User: The target is a C39-family peptidase from Pseudomonadota; the sequence may be one domain of it.
Target sequence: MGLNLEGKEPTCGHNSCAMVLDTLGKPVNVESLIATLKPTQEGILSKEVSNLLSKNNVENLFLNGRTINDISRYTDKGTPVIVRITDSKNPKEFSHFVVVDGITERAGQKVVAIRDPHGKSYFSPLETFKNAFTGEAIIPRNFK
Starting binder sequence: NDDDDDEDGMDQLEKLLEKYRNNPEKKKILEIVMSADYEEFRKIFSKKQSKEIIRYQRKGKFKKAFNIALKHSKEVMQ

A model of the two together, with the target as the first chain:
């Protein structure tokens, strides 16, 4: 299982939304999100992930061109952020959404705390994450 | 405006979002800057303008990117 990123999972955006909604106290079944917006074989777009959160009463920002520092400013305050990652060698073949919960240090190494829709929570080395991160982020705001 | 170099780009953006929360025209321009989609930019801006706005947006200079986008959207939309 580990850090293997399987690129053909069309519901990773929906599952990332469900994880964030659950974290923010507004849980929904992922099946409801899929019924709201049926994916293609390639999944859904980053803007469509943003729209799913909005339809479930979580105001949010969709931003392109973000850095890990931009993400850490929100995760440091307890805001989970959905990001798009890809295989830098095969970006057209692999695209995946994950939830970033924070950037921290473990055993002297900077790592990114990730909840992956494939059902695993893990820590990615920072440089590994940087190489995969597309810069696309969906940032919840004004939630309670 | 380079004095905003010391201000975090997300703080700049949050201030703009608050400033224009009740201005749908400017809010739309801000959303275009946020997504920074080159193909969508080319529907509104020239190639040179699009690259300039994206460059500032990527650096987190949202105030400057927004002001450039706003200026040129009026020139094109006339």
């Amino acid at each position: 299982m580990g850090l293997n990123l399987e690129g053909k999972e069309p519901t990773c955006g929906h599952n990332s939304c469900a994880m964030v909604l659950d974290t923010l106290g507004k849980p929904v079944n992922v099946e409801s999100l899929i019924a709201t917006l049926k994916p293609t074989q390639e999944g859904i777009l980053s803007k469509e992930v943003s729209n799913l959160l909005s339809k479930n009463n979580v105001e949010n920002l969709f931003l392109n061109g973000r850095t890990i520092n931009d993400i850490s400013r929100y995760t440091d305050k307890g805001t989970p952020v959905i990001v798009r990652i890809t295989d830098s060698k095969n970006p057209k073949e692999f695209s995946h959404f994950v939830v970033v919960d924070g950037i921290t240090e473990r055993a002297g190494q900077k790592v990114v705390a990730i909840r992956d829709p494939h059902g695993k929570s893990y820590f990615s080395p920072l440089e590994t994450f940087k190489n995969a991160f597309t810069g696309e982020a969906i940032i919840p705001r004004n939630f309670k | 405006n380079d004095d905003d170099d010391d201000e975090d780009g997300m703080d700049q953006l949050e201030k703009l979002l608050e400033k224009y929360r009740n201005n749908p025209e400017k809010k739309k321009i801000l959303e275009i800057v946020m997504s920074a989609d080159y193909e969508e930019f080319r529907k509104i801006f020239s190639k040179k303008q699009s690259k300039e706005i994206i460059r500032y947006q990527r650096k987190g200079k949202f105030k400057k990117a927004f002001n450039i986008a706003l200026k040129h959207s009026k020139e094109v939309m006339q």
Structures and outcomes alike are computed here: each binding effect is a prediction scored from a modelled complex, not a measurement.
The first candidate carries p.Leu13Tyr + p.Met34Tyr + p.Gln57Arg. What do those binder residues touch beforehand, and what happens?

Expert: In the starting binder, Leu13 on helix 1 packs against target Leu63. Met34 on helix 2 covers target Leu61 and Leu63, and shares a backbone-to-backbone hydrogen bond with target Asn64. Gln57 on helix 4 hydrogen-bonds to the backbone of target Asn64 and to target Arg66. With all three mutations, the modelled interface deteriorates strongly, and the binder no longer has a dependable placement. One likely factor is Arg57, which brings positive charge towards target Arg66, though the trio can't be separated. The starting design stays the best.

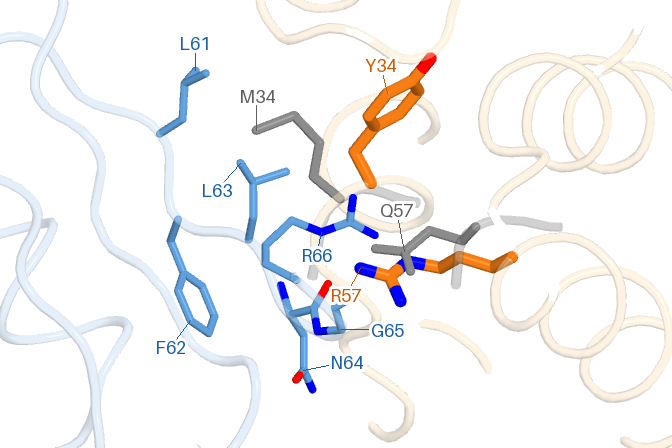
p.Gln57Arg and p.Met34Tyr laid onto the earlier design's pose, with the old side chains gray, the new ones orange and target residues, including Leu63, Asn64 and Arg66, blue. Dashes in these pictures mark polar contacts in a single prediction; the text goes by what most predictions agree on, which may be fewer bonds.

User: Next, from the same starting design: p.Met10Leu + p.Glu39Lys + p.Phe41Tyr. Where do these sit?

Expert: Met10 is on helix 1 of the binder, against target Asp70 and Tyr74. Glu39 and Phe41 are on helix 3 and have no steady contact with the target. The modelled interface deteriorates strongly here too, again without a trustworthy pose. Leucine is as greasy as methionine, so the contacts offer no clear explanation. The starting design is kept.

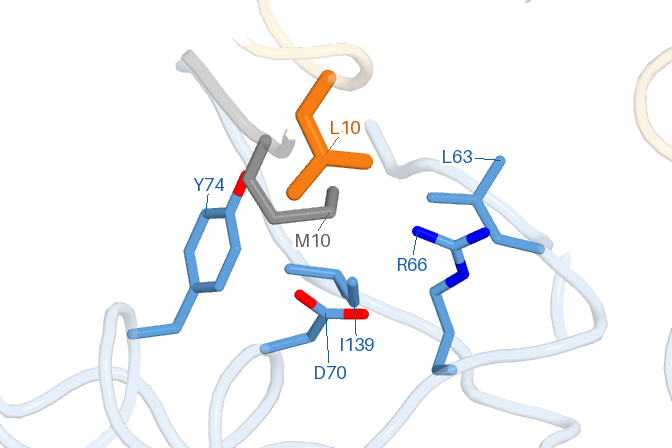
p.Met10Leu, shown with target residues including Leu63, Asp70 and Tyr74.

User: What about p.Lys27Arg + p.Glu52Lys + p.Met77Leu?

Expert: None of the three original residues steadily touches the target: Lys27 is on helix 2, Glu52 on helix 4 and Met77 in the loop at the end of the chain. The modelled interface improves, and this candidate becomes the best design so far. Lys52 and Leu77 still make no steady contact, while Arg27 comes near target Arg141, a like charge that should not help by itself. The contacts therefore don't account for the gain.

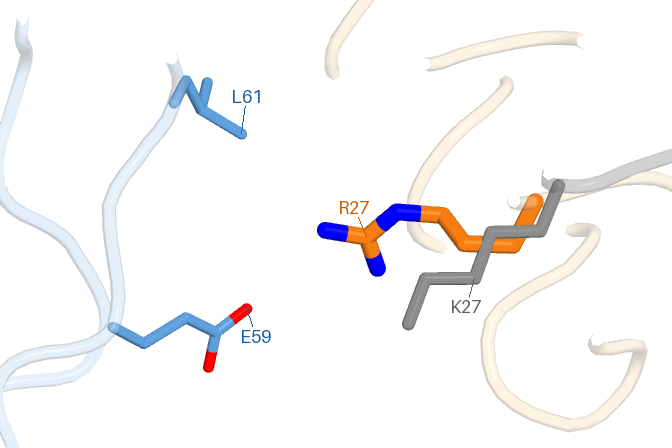
p.Lys27Arg, shown with target residues Glu59 and Leu61.

User: Building on that, p.Asn23Ser + p.Met34Ile + p.Asp37Asn. What is at stake?

Expert: Mainly Met34, with its packing on target Leu61 and Leu63 and its backbone hydrogen bond with target Asn64. Asn23 and Asp37 are binder loop residues without steady contacts. The modelled interface improves again, so all three mutations are carried forward. Ile34 keeps target Leu63 and the backbone bond but gives up Leu61, and Asn37 grazes target Asn64. Elsewhere, binder Met10 gains target Leu63, and Gln57 now packs on target Asn64 instead of hydrogen-bonding to its backbone. Glu14 loses a hydrogen bond to target Tyr74, and Asp8 is no longer crowded by the like charge of target Asp70. That last change may help, but no variant isolates it.

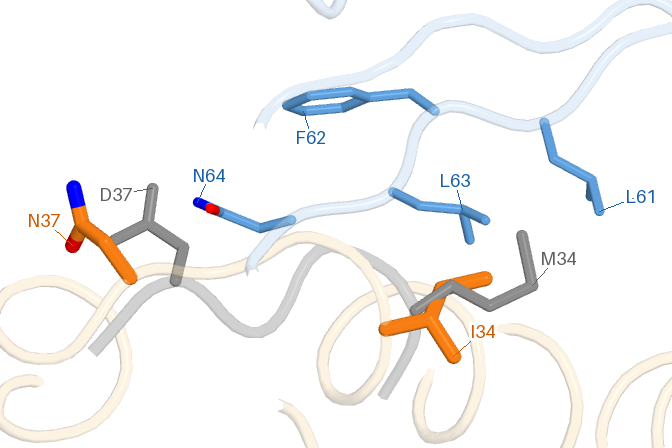
p.Met34Ile and p.Asp37Asn, shown with target residues Leu61, Phe62, Leu63 and Asn64.

User: Now p.Asp2Glu + p.Asp3Glu + p.Glu31Asp. All three keep their negative charge. Does any of them touch the target?

Expert: No. Asp2 and Asp3 are in the binder's leading loop and Glu31 is on helix 2, all without steady target contacts. Even so, the modelled interface deteriorates strongly and the pose becomes unreliable. Neither charge nor contacts explain this, so the previous best design stands.

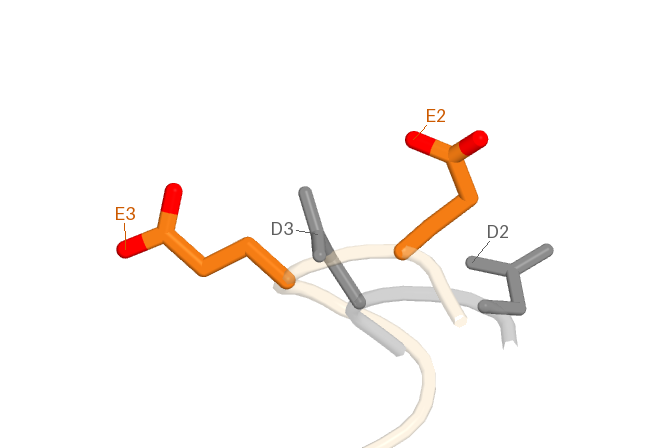
p.Asp2Glu and p.Asp3Glu laid onto the earlier design's pose, with no target residue close enough to be drawn.

User: p.Leu13Ile + p.Leu17Arg + p.Gly60Ala goes back to helix 1. What do the original residues do?

Expert: Leu13 packs on target Leu63, and Leu17, also on helix 1, packs on target Leu61. Gly60, in a binder loop, only brushes target Arg66. The modelled interface deteriorates strongly, leaving no firm pose, and the best design is unchanged. Arg17 is a plausible culprit, since it puts a charge where a greasy side chain met a greasy partner, but the other two mutations may contribute.

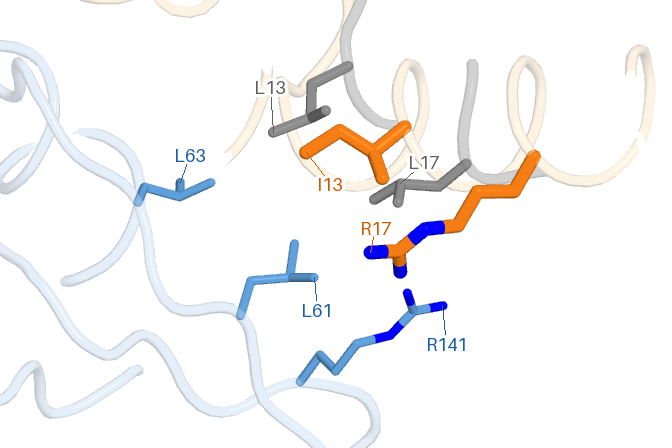
p.Leu13Ile and p.Leu17Arg, shown with target residues Leu61, Leu63 and Arg141.

User: Then a set of charge changes: p.Asp11Asn + p.Glu14Lys + p.Gln57Glu.

Expert: On helix 1, Asp11 forms a salt bridge with target Arg73, and Glu14 forms one with target Arg141. Gln57 packs on target Asn64, and its backbone hydrogen-bonds to target Arg66. The modelled interface deteriorates strongly, with no convincing placement, so nothing is carried forward. A fitting inference is that Asn11 gives up the charge facing one arginine while Lys14 sets a like charge against the other.

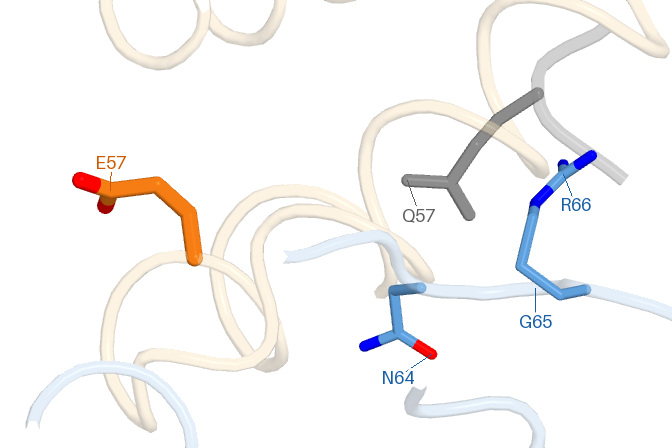
p.Gln57Glu laid onto the earlier design's pose, with target residues Asn64, Gly65 and Arg66.

User: And p.Lys63Arg + p.Ser73Gly + p.Glu75Lys, all on helix 5 of the binder?

Expert: Those three positions have no steady contact with the target, before or after. The modelled interface stays about the same, and the best design is not replaced. The one recorded shift is at binder Met10, which stops packing on target Asp70. With the mutated side chains away from the target, a small effect is unsurprising.

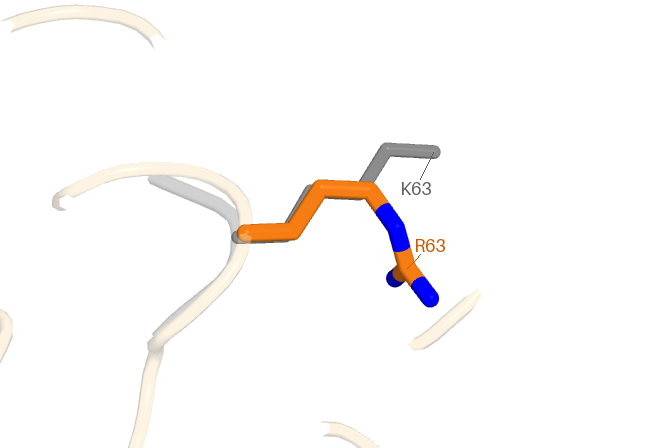
p.Lys63Arg, with no target residue close enough to be drawn.

User: Consider p.Leu17Phe + p.Asn37Asp + p.Arg58Ala. One of these restores a starting residue.

Expert: Yes, Asp37. In the best design so far, Leu17 packs on target Leu61, Asn37 grazes target Asn64, and Arg58 on helix 4 lightly touches target Gly65 and Arg66. With the trio in place, the modelled interface deteriorates strongly and the pose is lost. Phe17 is still greasy but bulkier, so it may fit poorly beside Leu61. Nothing separates it from the other two, and the best design remains.

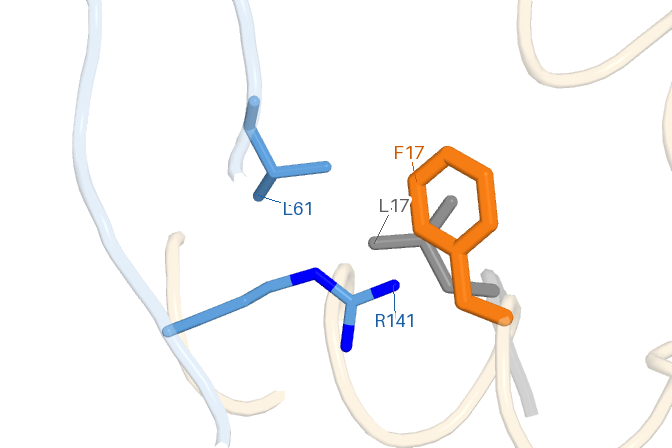
p.Leu17Phe, shown with target residues Leu61 and Arg141.

User: How about p.Met10Tyr + p.Ser35Ile + p.Arg58Thr?

Expert: Met10 now packs on target Leu63, Asp70, Arg73 and Tyr74. Ser35 on helix 2 packs on target Phe62, and its backbone hydrogen-bonds to target Asn64. Arg58 has only its light touch on Gly65 and Arg66. The modelled interface deteriorates strongly, with no settled pose, and the best design is retained. Tyr10 and Ile35 are both bulkier than the residues they replace, so crowding is possible but not demonstrated.

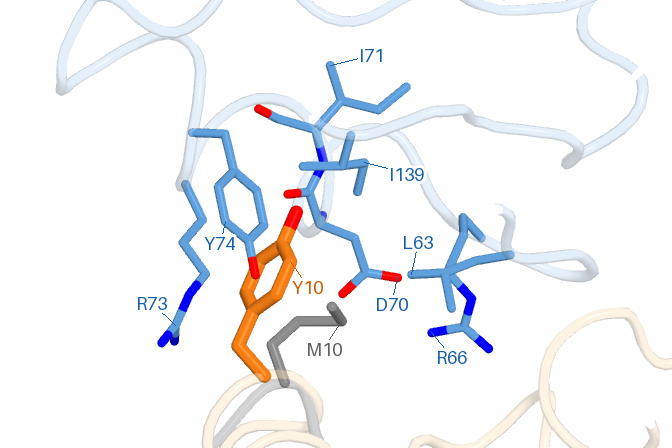
p.Met10Tyr laid onto the earlier design's pose, with target residues including Leu63, Asp70, Arg73 and Tyr74.

User: p.Met10Leu returns in new company: p.Met10Leu + p.Ile34Met + p.Arg58Lys.

Expert: Here Met10 has its four target partners, Ile34 packs on target Leu63 with its backbone bond to Asn64, and Arg58 makes its faint contacts. The modelled interface deteriorates strongly, although this time the contacts can be read. Leu10 keeps only target Tyr74. Met34 regains Leu61, and Lys58 touches the target as lightly as arginine did. Binder Gln57 gains hydrogen bonds to target Arg66 and the backbone of Asn64, but Asp11 loses its salt bridge with Arg73 and Ser35 its packing on target Phe62. The shrunken contact at position 10 may be part of the cost. The best design holds.

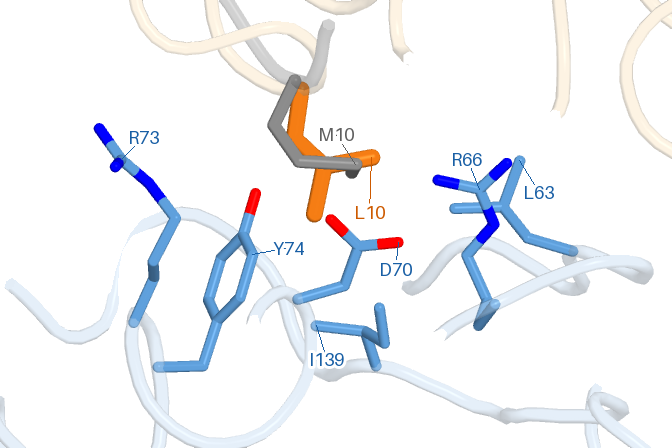
p.Met10Leu, shown with target residues including Leu63, Asp70, Arg73 and Tyr74.

User: Next, p.Asp8Glu + p.Arg58Lys + p.Phe62Trp. What does binder Phe62 do?

Expert: It sits on helix 5 and packs on target Arg66. Asp8, in the loop before helix 1, forms a salt bridge with target Arg73, and Arg58 has its weak contacts. The modelled interface deteriorates, plainly but less than in the strongest losses, and the best design stays. Trp62 reaches both target Leu63 and Arg66, yet Glu8 only skims Arg73, and binder Met10 loses Leu63, Asp70 and Arg73. The longer acid may suit that arginine less well, despite its equal charge.

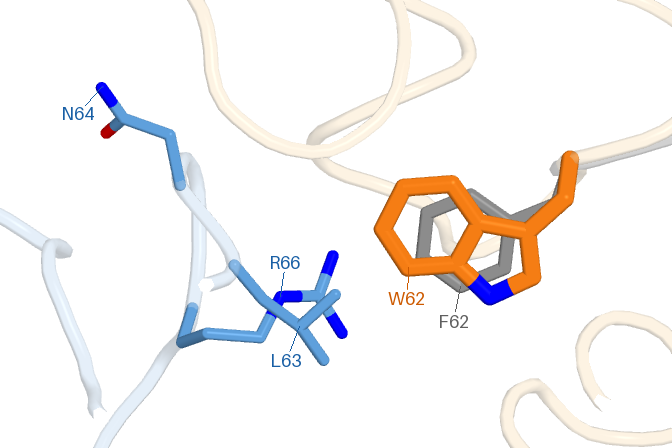
p.Phe62Trp, shown with target residues Leu63, Asn64 and Arg66.

User: p.Ala36Tyr + p.Gln57Leu + p.Phe62Tyr?

Expert: Ala36, in the loop after helix 2, barely meets target Asn64. Gln57 packs on that same asparagine and bonds through its backbone to target Arg66, which binder Phe62 also covers. The modelled interface deteriorates strongly and no stable pose emerges, so the best design is kept. Leu57 replaces a polar side chain beside polar Asn64, a possible mismatch, though Tyr36 is also a large addition.

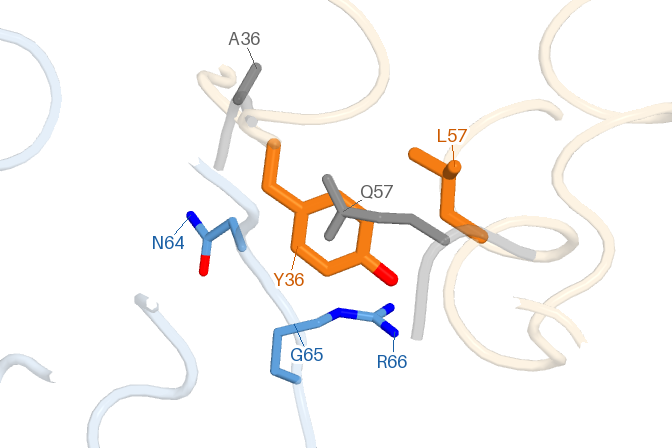
p.Ala36Tyr and p.Gln57Leu, shown with target residues Asn64, Gly65 and Arg66.

User: And p.Ile34Met + p.Gln57Thr + p.Lys63Arg?

Expert: Ile34 holds target Leu63 and the backbone bond with Asn64, Gln57 has the contacts just described, and Lys63 touches nothing steadily. The modelled interface deteriorates strongly, leaving the best design in place. Met34 again reaches both Leu61 and Leu63. Thr57 keeps its backbone bond to target Arg66 but loses the packing on Asn64, perhaps because it is shorter. Asp8 is back near the like charge of target Asp70, Glu14 regains its hydrogen bond to Tyr74, and Ser35 loses target Phe62. Arg63 still makes no steady contact.

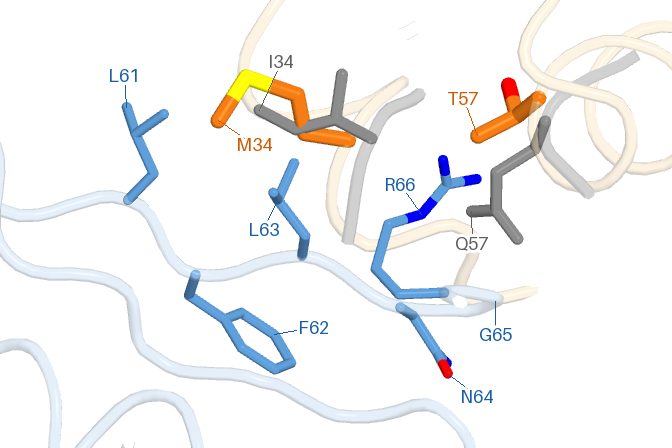
p.Ile34Met and p.Gln57Thr, shown with target residues including Leu61, Leu63, Asn64 and Arg66.

User: Then p.Asn37Gln + p.Arg58Asp + p.Phe62Lys.

Expert: Asn37 and Arg58 each make only marginal contact, with target Asn64 and with Gly65 and Arg66 respectively. Binder Phe62 packs on Arg66. The modelled interface deteriorates strongly and the pose can't be trusted; the best design is unaltered. Lys62 swaps an aromatic ring for a positive charge next to a target arginine, which probably hurts, although its share is unknown.

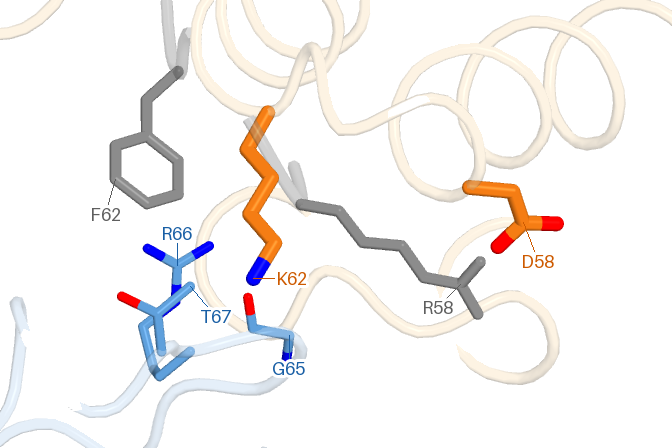
p.Phe62Lys and p.Arg58Asp laid onto the earlier design's pose, with target residues Gly65, Arg66 and Thr67.

User: p.Glu14Phe + p.Ser35Tyr + p.Gln57Ser covers three contact positions at once.

Expert: Glu14 has its salt bridge with target Arg141, Ser35 its packing on target Phe62 and backbone bond to Asn64, and Gln57 its contacts with Asn64 and Arg66. The modelled interface deteriorates strongly, without a credible placement, and the best design carries on. Phe14 has no charge to offer Arg141, which is one likely loss among several.

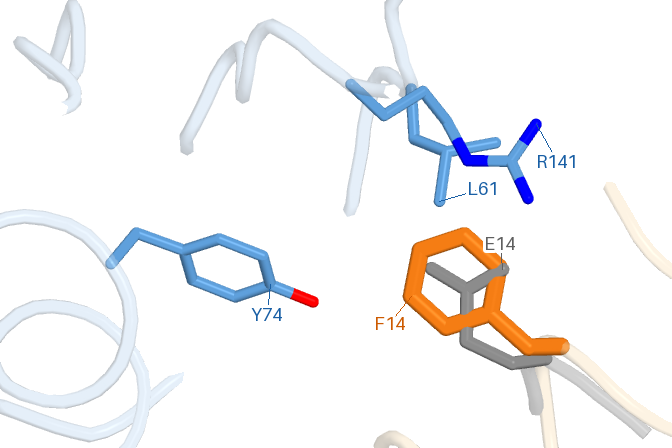
p.Glu14Phe laid onto the earlier design's pose, with target residues Leu61, Tyr74 and Arg141.

User: What of the gentler-looking p.Asp11Glu + p.Leu17Val + p.Phe62Tyr?

Expert: Asp11 pairs with target Arg73, Leu17 packs on target Leu61, and binder Phe62 packs on target Arg66. The modelled interface deteriorates, a plain loss rather than a severe one, so the best design stays. Val17 still packs on Leu61, and Tyr62 adds a hydrogen bond to its packing on Arg66. Binder Leu13 gains Leu61, and binder Glu18 forms a salt bridge with Arg141. Glu11, however, has no steady contact, so the lost pairing with Arg73 may outweigh those gains.

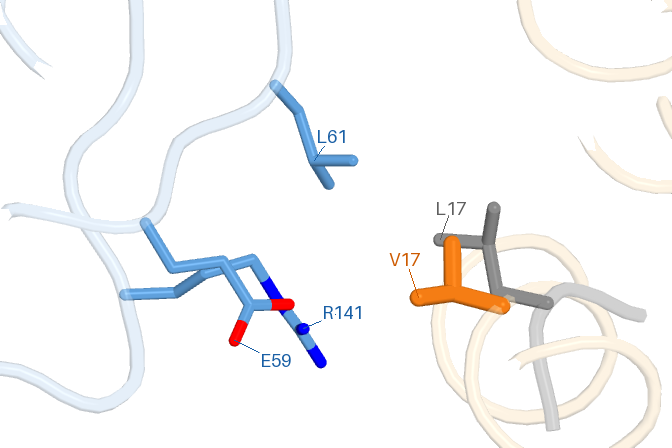
p.Leu17Val, shown with target residues Glu59, Leu61 and Arg141.

User: p.Leu17Phe comes back in p.Leu17Phe + p.Gln57Met + p.Gly60Ile.

Expert: The originals are Leu17 on target Leu61, Gln57 on Asn64 with its backbone bond to Arg66, and Gly60 just grazing Arg66. The modelled interface deteriorates strongly, with no dependable pose, and the best design is not displaced. Ile60 puts a bulky side chain where glycine has none, so crowding in that loop is a reasonable suspicion, but not an isolated cause.

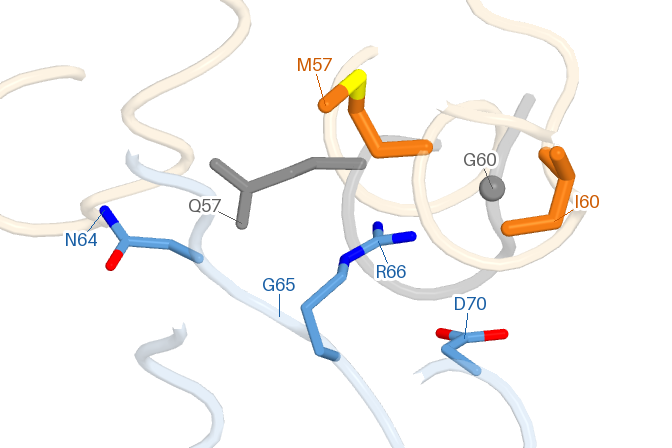
p.Gln57Met and p.Gly60Ile, shown with target residues Asn64, Gly65, Arg66 and Asp70.

User: And p.Glu14Asp + p.Ser35Lys + p.Gly60Ile?

Expert: Glu14 holds target Arg141, Ser35 packs on target Phe62 and bonds through its backbone to Asn64, and Gly60 brushes Arg66. The modelled interface deteriorates strongly and the pose is again unreliable, so the best design so far is unchanged. Asp14 keeps the charge on a shorter side chain, while Lys35 brings a charge to a spot facing aromatic Phe62. Either could hurt.

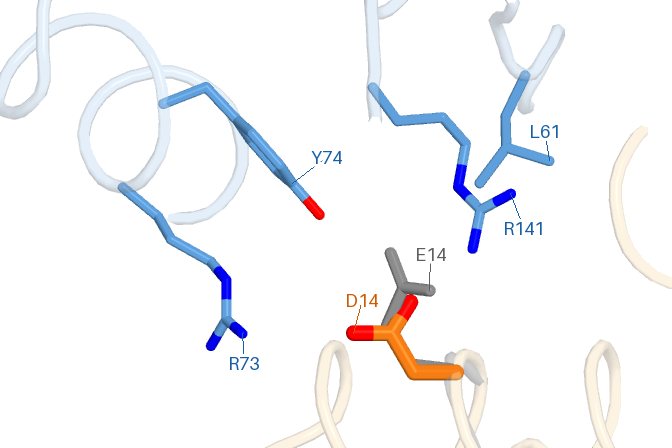
p.Glu14Asp laid onto the earlier design's pose, with target residues Leu61, Arg73, Tyr74 and Arg141.

User: Which design is the overall best, then?

Expert: The one combining p.Lys27Arg + p.Glu52Lys + p.Met77Leu with p.Asn23Ser + p.Met34Ile + p.Asp37Asn. Its modelled interface is better than the starting design's, and its predicted pose is confident.
Final binder sequence: NDDDDDEDGMDQLEKLLEKYRNSPEKRKILEIVISANYEEFRKIFSKKQSKKIIRYQRKGKFKKAFNIALKHSKEVLQ

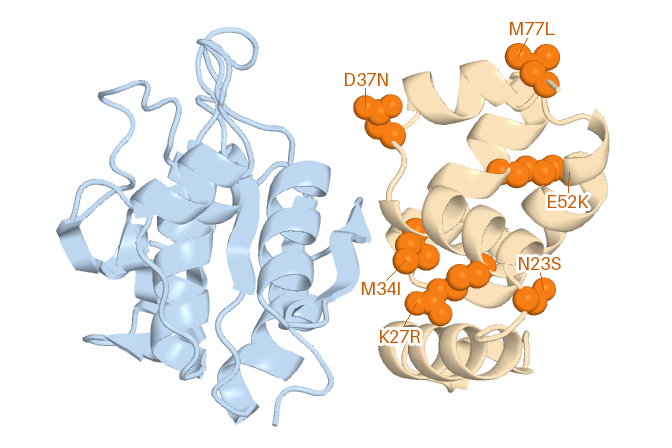
The whole final complex, with the target pale blue, the binder pale orange and the side chains that differ from the start shown as orange spheres.

User: What does this target want from a binder?

Expert: The predictions favor acids facing its arginines: Asp8 and Asp11 towards target Arg73, and Glu14 towards Arg141. Length seems to matter as well as charge, since candidates with Glu8, Glu11 or Asp14 all lose ground.

They favor greasy side chains over the target's Leu61, Leu63 and Tyr74 surface: Met10, Leu13, Leu17 and Ile34. Similar greasiness isn't a guarantee, because candidates with Leu10, Ile13, Val17 or Phe17 all do worse. Isoleucine at position 34 arrives in an improving trio, and both returns to methionine fall in losing ones.

Around target Phe62, Asn64 and Arg66, they favor small Ser35, polar Gln57 and aromatic Phe62 on the binder. Every candidate replacing any of these loses, even where Trp62 or Tyr62 makes extra contacts. Arg58 and Gly60 touch the target only lightly, but are also best left alone on this evidence.

What to avoid is positive charge at positions 14, 57 or 62, a charge at 17 or 35, and bulk at 35 or 60. Arg27 near target Arg141 is a caution against making that a blanket rule, since it belongs to an improving trio. Mutations away from the interface aren't automatically safe either, as the changes at positions 2, 3 and 31 show.

All of this keeps one doubt: the mutations always come in threes, so no single one is proven to be the cause.